The starting design is a 64-residue minibinder set against an HD/PDEase domain-containing protein from the Parcubacteria group.

Target sequence: MNHTPQIKKAIQFAARKHHGQMRIVRGKLPYIVHPFSVAILVAEDGASDDVVTAALLHDTLEDTDTTREEIAKVFNEDVAVLVESVSEIKEKNEHTLSWHERKNEYIALVERASDDALLIAIADKIDNTESRLEEYEQEGESLLKHWGQPNEEYLWFHGEVLKIAEERLPDHRLTKRLAEVHAQEKAISTQ

Starting binder: VRLSNDDLDFLAEKYKDDEEIAEKLKEAKELGFNHEYSYDDIQDFFYFFLGGNEDILQQFLKRQ

Structure prediction before any mutation:
């Protein structure tokens, strides 16, 4: 991974947009640690600067007041398309979508997306699942020791993303890592 | 998305007949879960911590 002007700008942009947001984990972690981890995961496989930039920004449309137009203006159109391709839709036809409807729309979006966008989605699910597994394994008092097991709907959702990854990128390191962490979260749910 | 102590109190009263959920909401308040979170983390709270309850999630979202 190269520290380029575009990557430095993307780090600062994401940090400002997510300012004040937290992860719902023990230890009061700033949300920005998640975009950092996703960016590192895709960068380890030699992803382009635009893919690494989009990984840093991947939650800005979903979780901040950032618009697609702002991303395109500040960075470029290719970055904006990548971020849009992995951003969950919360409303359709002026109706708020249920959890399951939002995940179905996300699955359809990722299925149609480029391989670069798919890699960002895979890295996103790797970090989210690994972070939960780490909370499960930690000792000491925590509300999250009762966090417990992922429910069947979350296992379904992660399984659908993994199916897409295995179909399109069967030999990719990130696909294999996602399969491993998904197997671990399934093992927890049977305990 | 902001999870406030007022939100936790409202949900604990509304769902008081489900003892497990009411206890978890009281515990979340005592542990200081009143912060700004991403949409994904709020969904994880309602779907992992509270046992995958779409109704509670929607009641919370309507308050926002």

The binder's second strand runs alongside the target's Gln21–Ile24 loop. Its third helix presents Asp40, Asp41 and Asp44 to the target's Lys103, Arg23 and Arg132, respectively, and aromatic rings to Trp99, Trp147 and Tyr154. All structures and binding effects here are computed, not measured.

Each candidate mutates the reference, the best binder so far, and is compared with it.

## Candidate 1: the fourth helix

Glu54→Asp/Leu57→Phe/Gln58→Arg gives a predicted gain and becomes the reference. The shorter acid at 54 keeps its hydrogen bond to the target's Trp99 backbone, while Phe57 and Arg58, like their predecessors, only graze the target. Elsewhere, binder Asp40 gains a salt bridge to Arg102, and Gln43 and Asp44 gain hydrogen bonds to the Leu97 backbone and Trp99. The benefit may therefore lie in how the third helix settles.

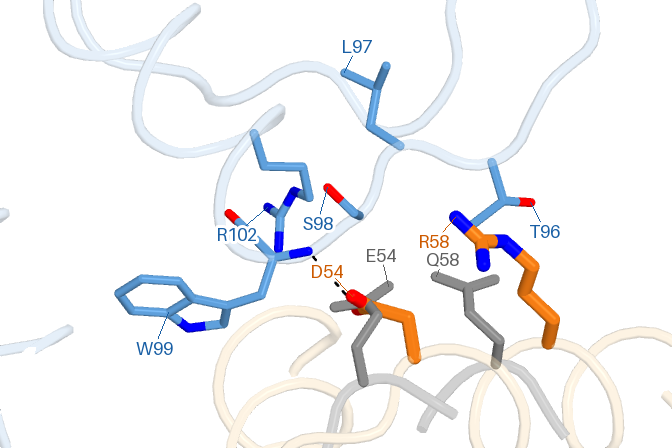
Glu54→Asp and Gln58→Arg near Thr96–Trp99 and Arg102, with old side chains gray, new ones orange and target residues blue. Dashes in these pictures mark polar contacts in a single prediction; a bond that most other predictions lack is treated as absent in the text.

## Candidate 2: positions 39 and 41

Tyr39→Ile/Asp41→Ala comes out behind in the prediction. Both sit early in the third helix. Ile39 still meets the target's Lys90 but loses tyrosine's contact with Arg102 and the backbone hydrogen bond to Asp63. Ala41 stays against Ile24 but has no charge to pair with Arg23. Either loss could explain the result.

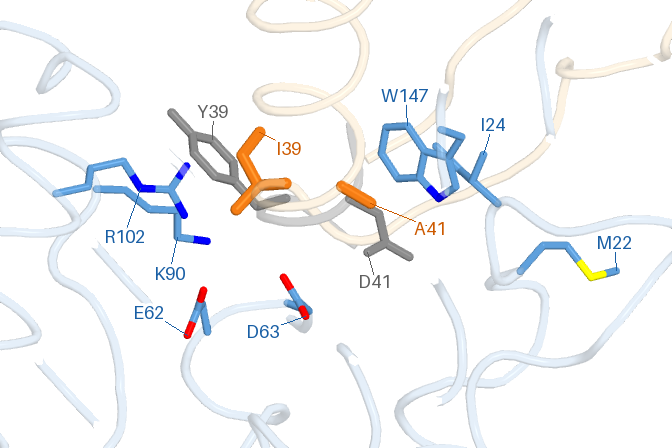
Tyr39→Ile and Asp41→Ala with the target's Ile24, Asp63, Lys90 and Arg102.

## Candidate 3: positions 37 and 44

Tyr37→Val/Asp44→His is a predicted loss. On the strand, tyrosine spans the target's Met22, Arg23 and Ile24, whereas the small valine reaches only Ile24. His44 gives up the hydrogen bond to Trp99 for new ones to Arg132 and the Trp147 backbone. Binder Asp41 also loses its Arg23 salt bridge, so a looser hold on the loop is a plausible cause.

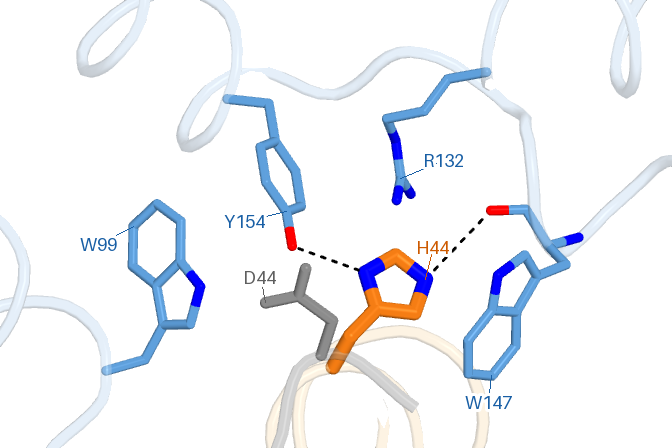
Asp44→His among the target's Trp99, Arg132, Trp147 and Tyr154.

## Candidate 4: positions 27 and 39

Glu27→Leu/Tyr39→Asp falls far behind in the prediction. Leu27, in the second helix, adds contact with the target's Leu143. Asp39 forms a salt bridge with Lys90, but brings negative charge close to Asp63 and leaves Arg102. Binder Asp40 and Gln43 lose their bonds to that arginine too, suggesting that the tyrosine helps organize this patch.

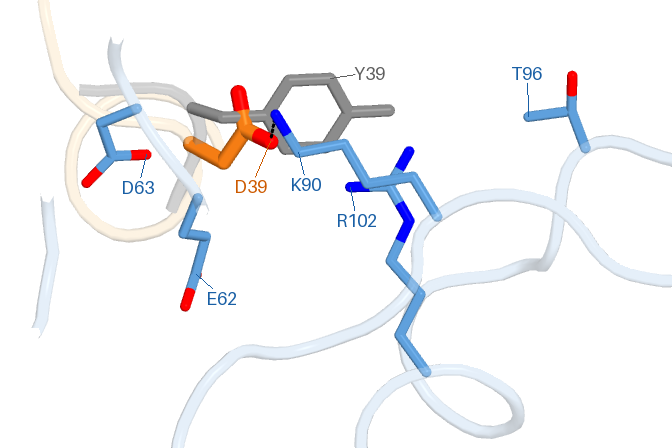
Tyr39→Asp beside the target's Asp63, Lys90 and Arg102.

## Candidate 5: positions 36 and 48

The prediction shows a loss for Glu36→Asp/Phe48→Ile. Asp36 preserves the strand's contacts, including its backbone pairing with the target's Met22. In the third helix, Phe48 lies against Trp99, Asn151, Glu153 and Tyr154; isoleucine keeps only Tyr154 and picks up Arg132. A branched side chain probably covers this surface less well than a flat ring.

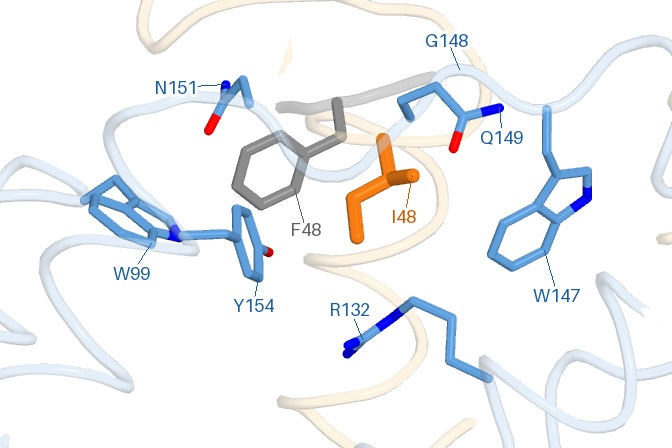
Phe48→Ile with the target's Trp99, Arg132, Asn151 and Tyr154.

## Candidate 6: positions 37, 45 and 58

With Tyr37→His/Phe45→His/Arg58→Ala, the binder comes out behind in the prediction. His37 hydrogen-bonds to the target's Met22 backbone but no longer rests against Arg23. His45 adds Trp147 to its Ile24 contact, and Ala58 gives up arginine's light touch on Thr96–Ser98. Possibly more important, binder Asp40 loses its salt bridges to Arg102 and Lys103.

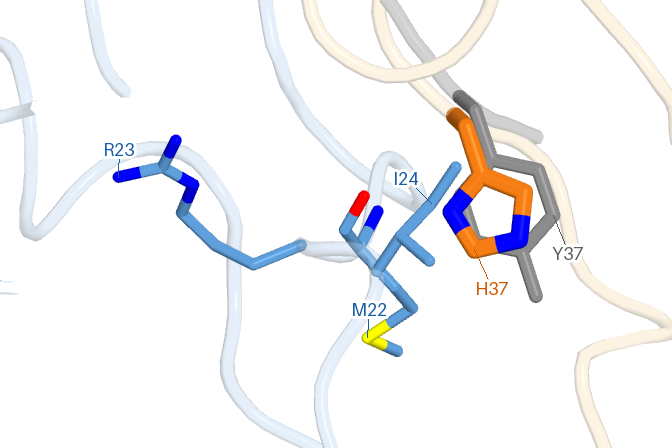
Tyr37→His beside the target's Met22, Arg23 and Ile24.

## Candidate 7: positions 36 and 41

Glu36→Leu/Asp41→Leu brings a large predicted loss. The binder cannot be placed reliably, so its new contacts are unknown. In the reference, Glu36 lies against the target's Gln21 and Asp41 pairs with Arg23. Leucine can reproduce neither side chain's polar chemistry, which may leave this loop poorly matched.

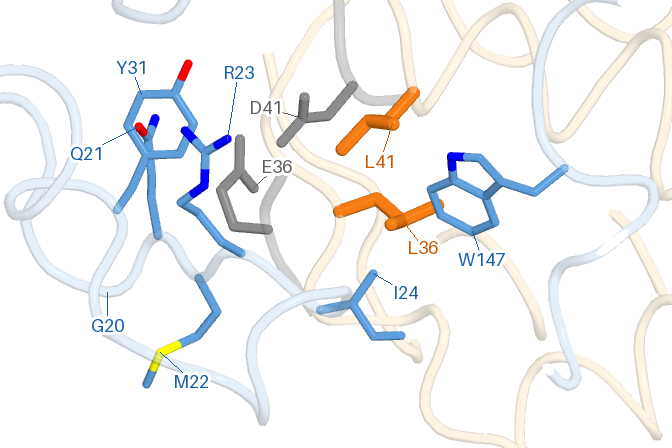
Asp41→Leu and Glu36→Leu along the target's Gly20–Ile24.

## Candidate 8: positions 27, 41 and 61

Glu27→Asp/Asp41→Val/Leu61→Gln ends up far behind in the prediction. Neither acid at 27 holds a steady contact, and Gln61 drops leucine's contact with the target's Thr96. Val41 touches Ile24 and Tyr31 but forfeits the Arg23 salt bridge, while binder Tyr37 loses Arg23 and Tyr39 its bond to Asp63. Hydrophobic contact seems a poor substitute for the charge at 41.

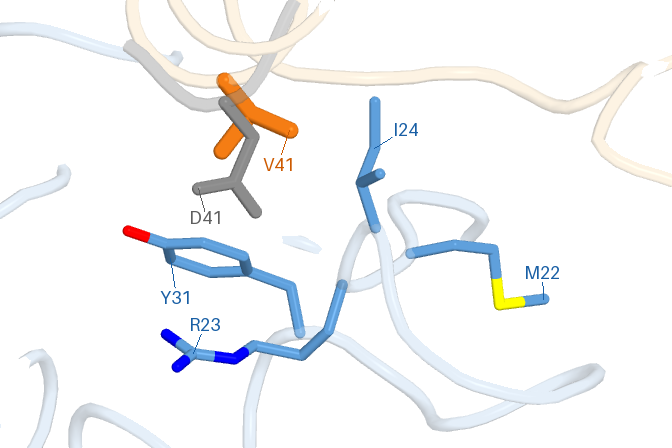
Asp41→Val with the target's Arg23, Ile24 and Tyr31.

## Candidate 9: positions 49 and 56

Phe49→Tyr/Ile56→Val comes out ahead in the prediction and is carried forward. Position 49, in the third helix, keeps its ring, adds a hydroxyl and shifts from the target's Trp147 to His146. Position 56 has no steady target contact with either residue. A more polar ring might suit histidine, but the contacts offer no clear explanation.

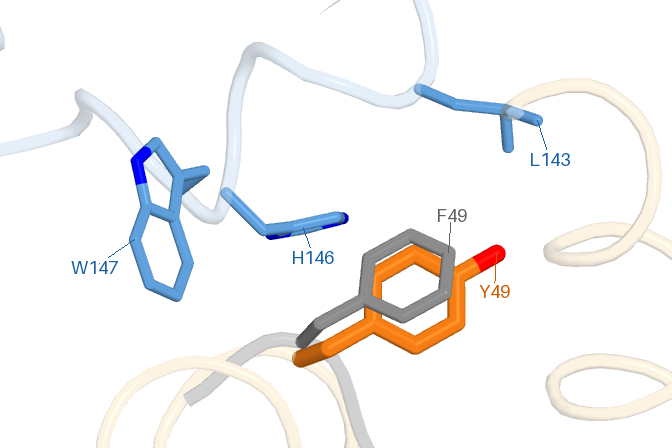
Phe49→Tyr near the target's Leu143, His146 and Trp147.

## Candidate 10: positions 31 and 36

Leu31→Met/Glu36→Asn yields a predicted gain, and the reference takes on both mutations. In the second helix, the flexible methionine meets the target's Ile24 and Val25, where leucine touched Leu144; binder Phe45 meanwhile leaves Ile24. Asn36 sheds a charge while keeping the Gln21 contact and Met22 backbone pairing. Better coverage of the loop's hydrophobic residues could be responsible, though either mutation may contribute.

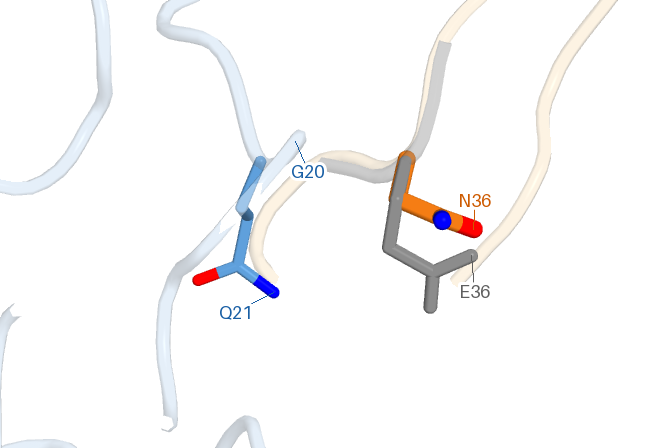
Glu36→Asn beside the target's Gly20 and Gln21.

## Candidate 11: positions 44 and 45

For Asp44→Val/Phe45→Tyr, the predicted loss is large, and no dependable binding position emerges. In the reference, Asp44 hydrogen-bonds to the target's Trp99 and Tyr154, and Phe45 leans on Trp147. Valine's side chain cannot accept those bonds and is less favorable in a helix, while tyrosine's hydroxyl needs extra room. Either could unsettle the middle of the interface.

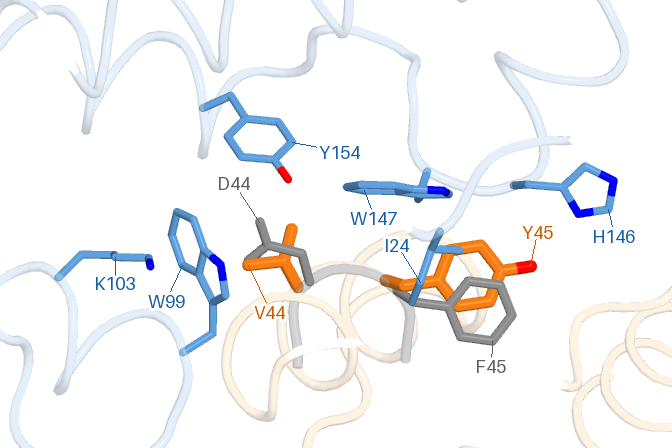
Asp44→Val and Phe45→Tyr, laid onto the reference's pose, near the target's Trp99, Trp147 and Tyr154.

## Candidate 12: positions 38 and 57

Ser38→His/Phe57→Thr trails the reference by a wide margin in the prediction. Ser38, just before the third helix, nestles against the target's Tyr31 and Asp63; histidine also reaches Asp59 and Glu62. Position 57 has no steady contact before or after. Binder Asp40 loses Lys103, and Met31 loses Ile24 and Val25, hinting that the larger residue at 38 displaces the binder.

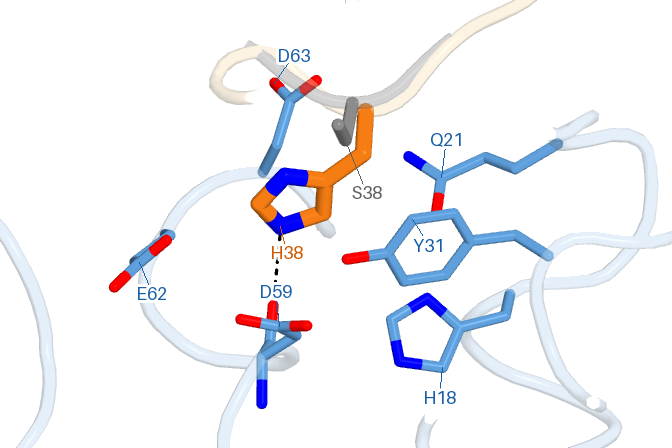
Ser38→His among the target's Tyr31, Asp59, Glu62 and Asp63.

## Candidate 13: positions 22, 33 and 40

Ala22→Val/Phe33→Leu/Asp40→Asn registers a predicted loss. Position 22 stays clear of the target, while Leu33, in a loop, gives up Ile24 and only brushes Leu143. Asp40 sits near the target's acidic Glu62 and Glu88 but forms salt bridges with Arg102 and Lys103; neutral asparagine hydrogen-bonds to them all instead. Relieving that repulsion apparently does not offset the lost charge pairing and hydrophobic contacts, including those of binder Met31.

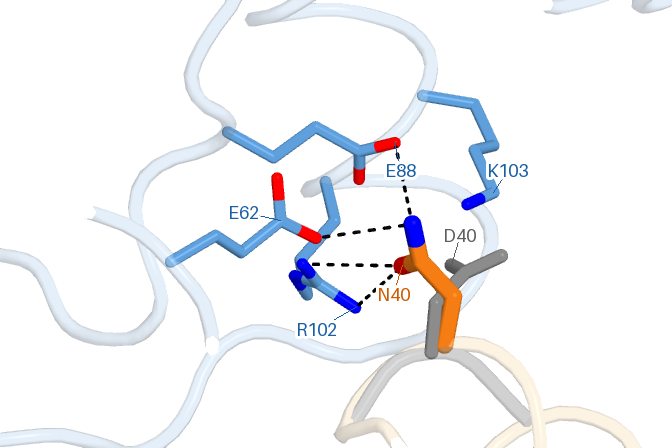
Asp40→Asn amid the target's Glu62, Glu88, Arg102 and Lys103.

## Candidate 14: positions 40, 47 and 48

A large predicted loss follows Asp40→Arg/Tyr47→Phe/Phe48→Met. Arg40 trades the target's Arg102 and Lys103 for salt bridges with Asp59 and Asp124, landing near the positive Lys125. Phe47 keeps Trp99 and Glu153 and adds His100 and Asn151, but Met48 retains only Tyr154 of its old partners. Binder Met31 also leaves the loop. The new salt bridges may come at the cost of the wider fit.

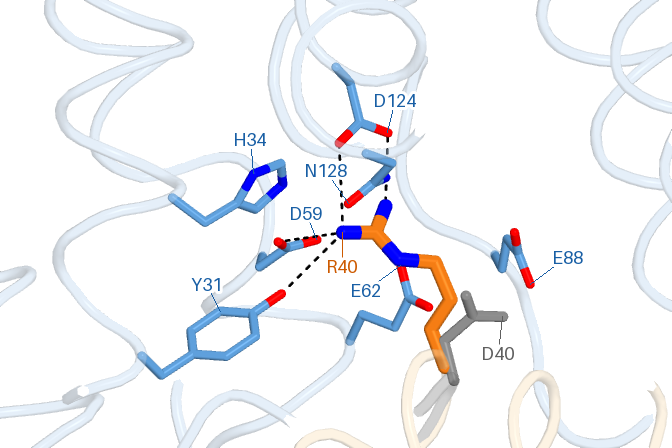
Asp40→Arg with the target's Tyr31, His34, Asp59 and Asp124.

## Candidate 15: positions 36, 39 and 45

Asn36→Ile/Tyr39→Glu/Phe45→Met lands far behind in the prediction, with the binder's placement uncertain. The mutations remove a polar side chain beside the target's Gln21, a ring against Lys90 and Arg102, and another against Trp147. Glu39 could also be repelled by Asp63, as suspected for aspartate at this position.

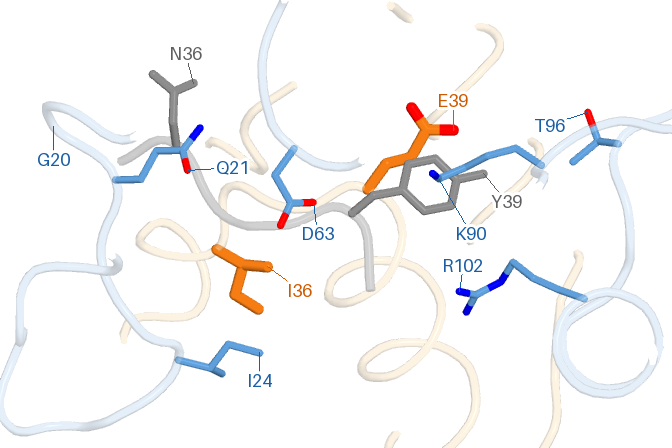
Tyr39→Glu and Asn36→Ile near the target's Gln21, Asp63, Lys90 and Arg102.

## Candidate 16: positions 31, 41 and 54

Met31→Leu/Asp41→Lys/Asp54→Gln produces a large predicted loss and no trustworthy model of the complex. Leucine replaces the methionine that met the target's Ile24 and Val25, and glutamine neutralizes the acid bonded to the Trp99 backbone. Lys41 is the most obvious suspect, since it puts a positive charge where aspartate paired with Arg23.

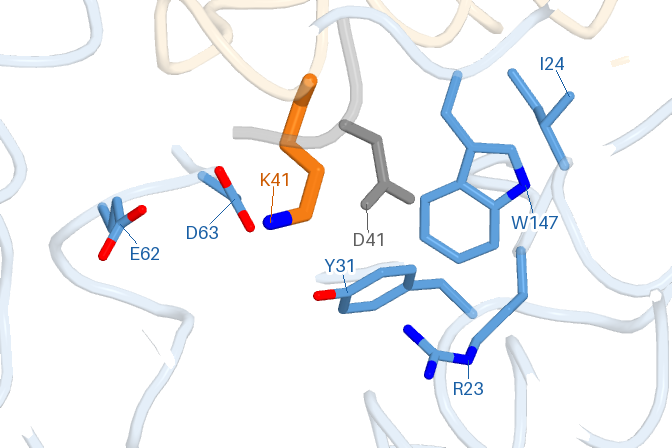
Asp41→Lys near the target's Arg23, Ile24 and Tyr31.

## Candidate 17: positions 36 and 37

The prediction puts Asn36→Phe/Tyr37→Phe far behind. Both strand positions keep their contacts along the target's Gln21–Ile24, although binder Met31 loses Ile24 and Val25. Those contacts do little to explain so large a drop. The strand may need its polar groups, and every candidate with a hydrophobic residue at 36 has fared poorly.

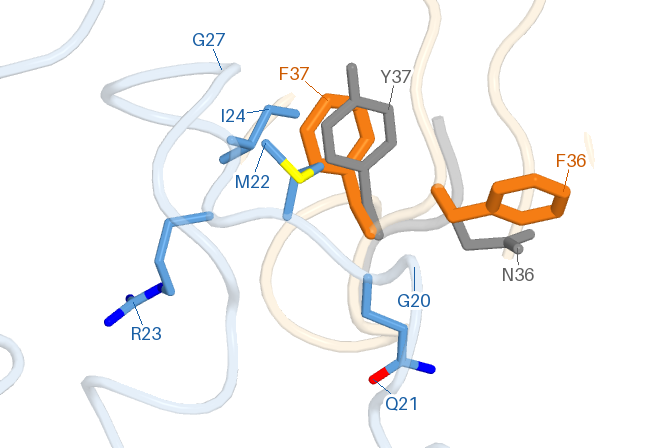
Tyr37→Phe and Asn36→Phe along the target's Gly20–Ile24.

## Candidate 18: positions 45 and 54

Phe45→Val/Asp54→Leu is a large predicted loss, leaving the binding arrangement unresolved. Valine offers much less surface than the ring that rested on the target's Trp147. Leucine's side chain cannot stand in for Asp54, which sits by Ser98 and hydrogen-bonds to the Trp99 backbone. Both changes plausibly contribute.

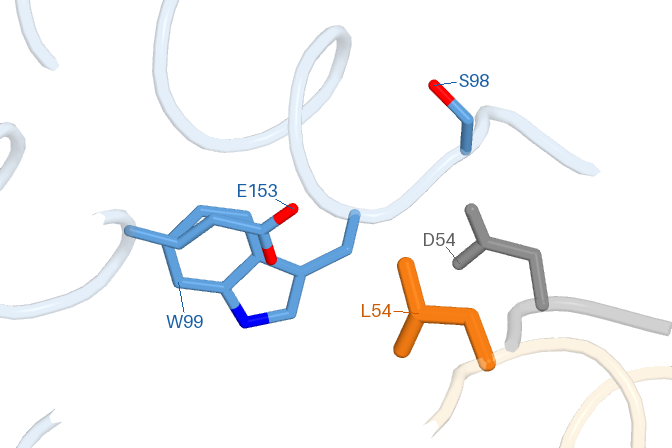
Asp54→Leu beside the target's Ser98, Trp99 and Glu153.

## What this target wants

The best design is candidate 10, which carries Leu31→Met/Glu36→Asn/Phe49→Tyr/Glu54→Asp/Ile56→Val/Leu57→Phe/Gln58→Arg. It comes out far ahead of the start in the prediction, with a confidently modelled interface.

Final binder: VRLSNDDLDFLAEKYKDDEEIAEKLKEAKEMGFNHNYSYDDIQDFFYFYLGGNDDVFRQFLKRQ

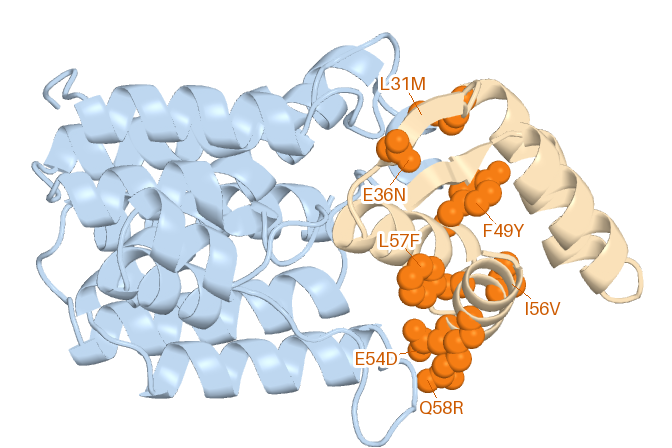
The final complex, with the target pale blue, the binder pale orange and side chains that differ from the start as orange spheres.

Because mutations always came in groups, preferences at single positions are inferences. Along the target's Gln21–Val25 loop, the predictions favor methionine at binder position 31, phenylalanine at 33, polar asparagine at 36 and tyrosine at 37, followed by a small serine at 38.

In the third helix, they favor aspartates with well-placed partners: Asp40 with the target's Arg102 and Lys103, Asp41 with Arg23, and Asp44 with Trp99 and Tyr154. Around these belong aromatic rings: Tyr39 against Lys90 and Arg102, Phe45 against Trp147, and Tyr47 and Phe48 against Trp99 and its neighbors. Asp54 secures the fourth helix to the Trp99 backbone.

The predictions argue against hydrophobic residues at 36, 41, 44 or 54, positive charge at 40 or 41, acids at 39, bulk at 38, and giving up the rings at 37, 45 or 48.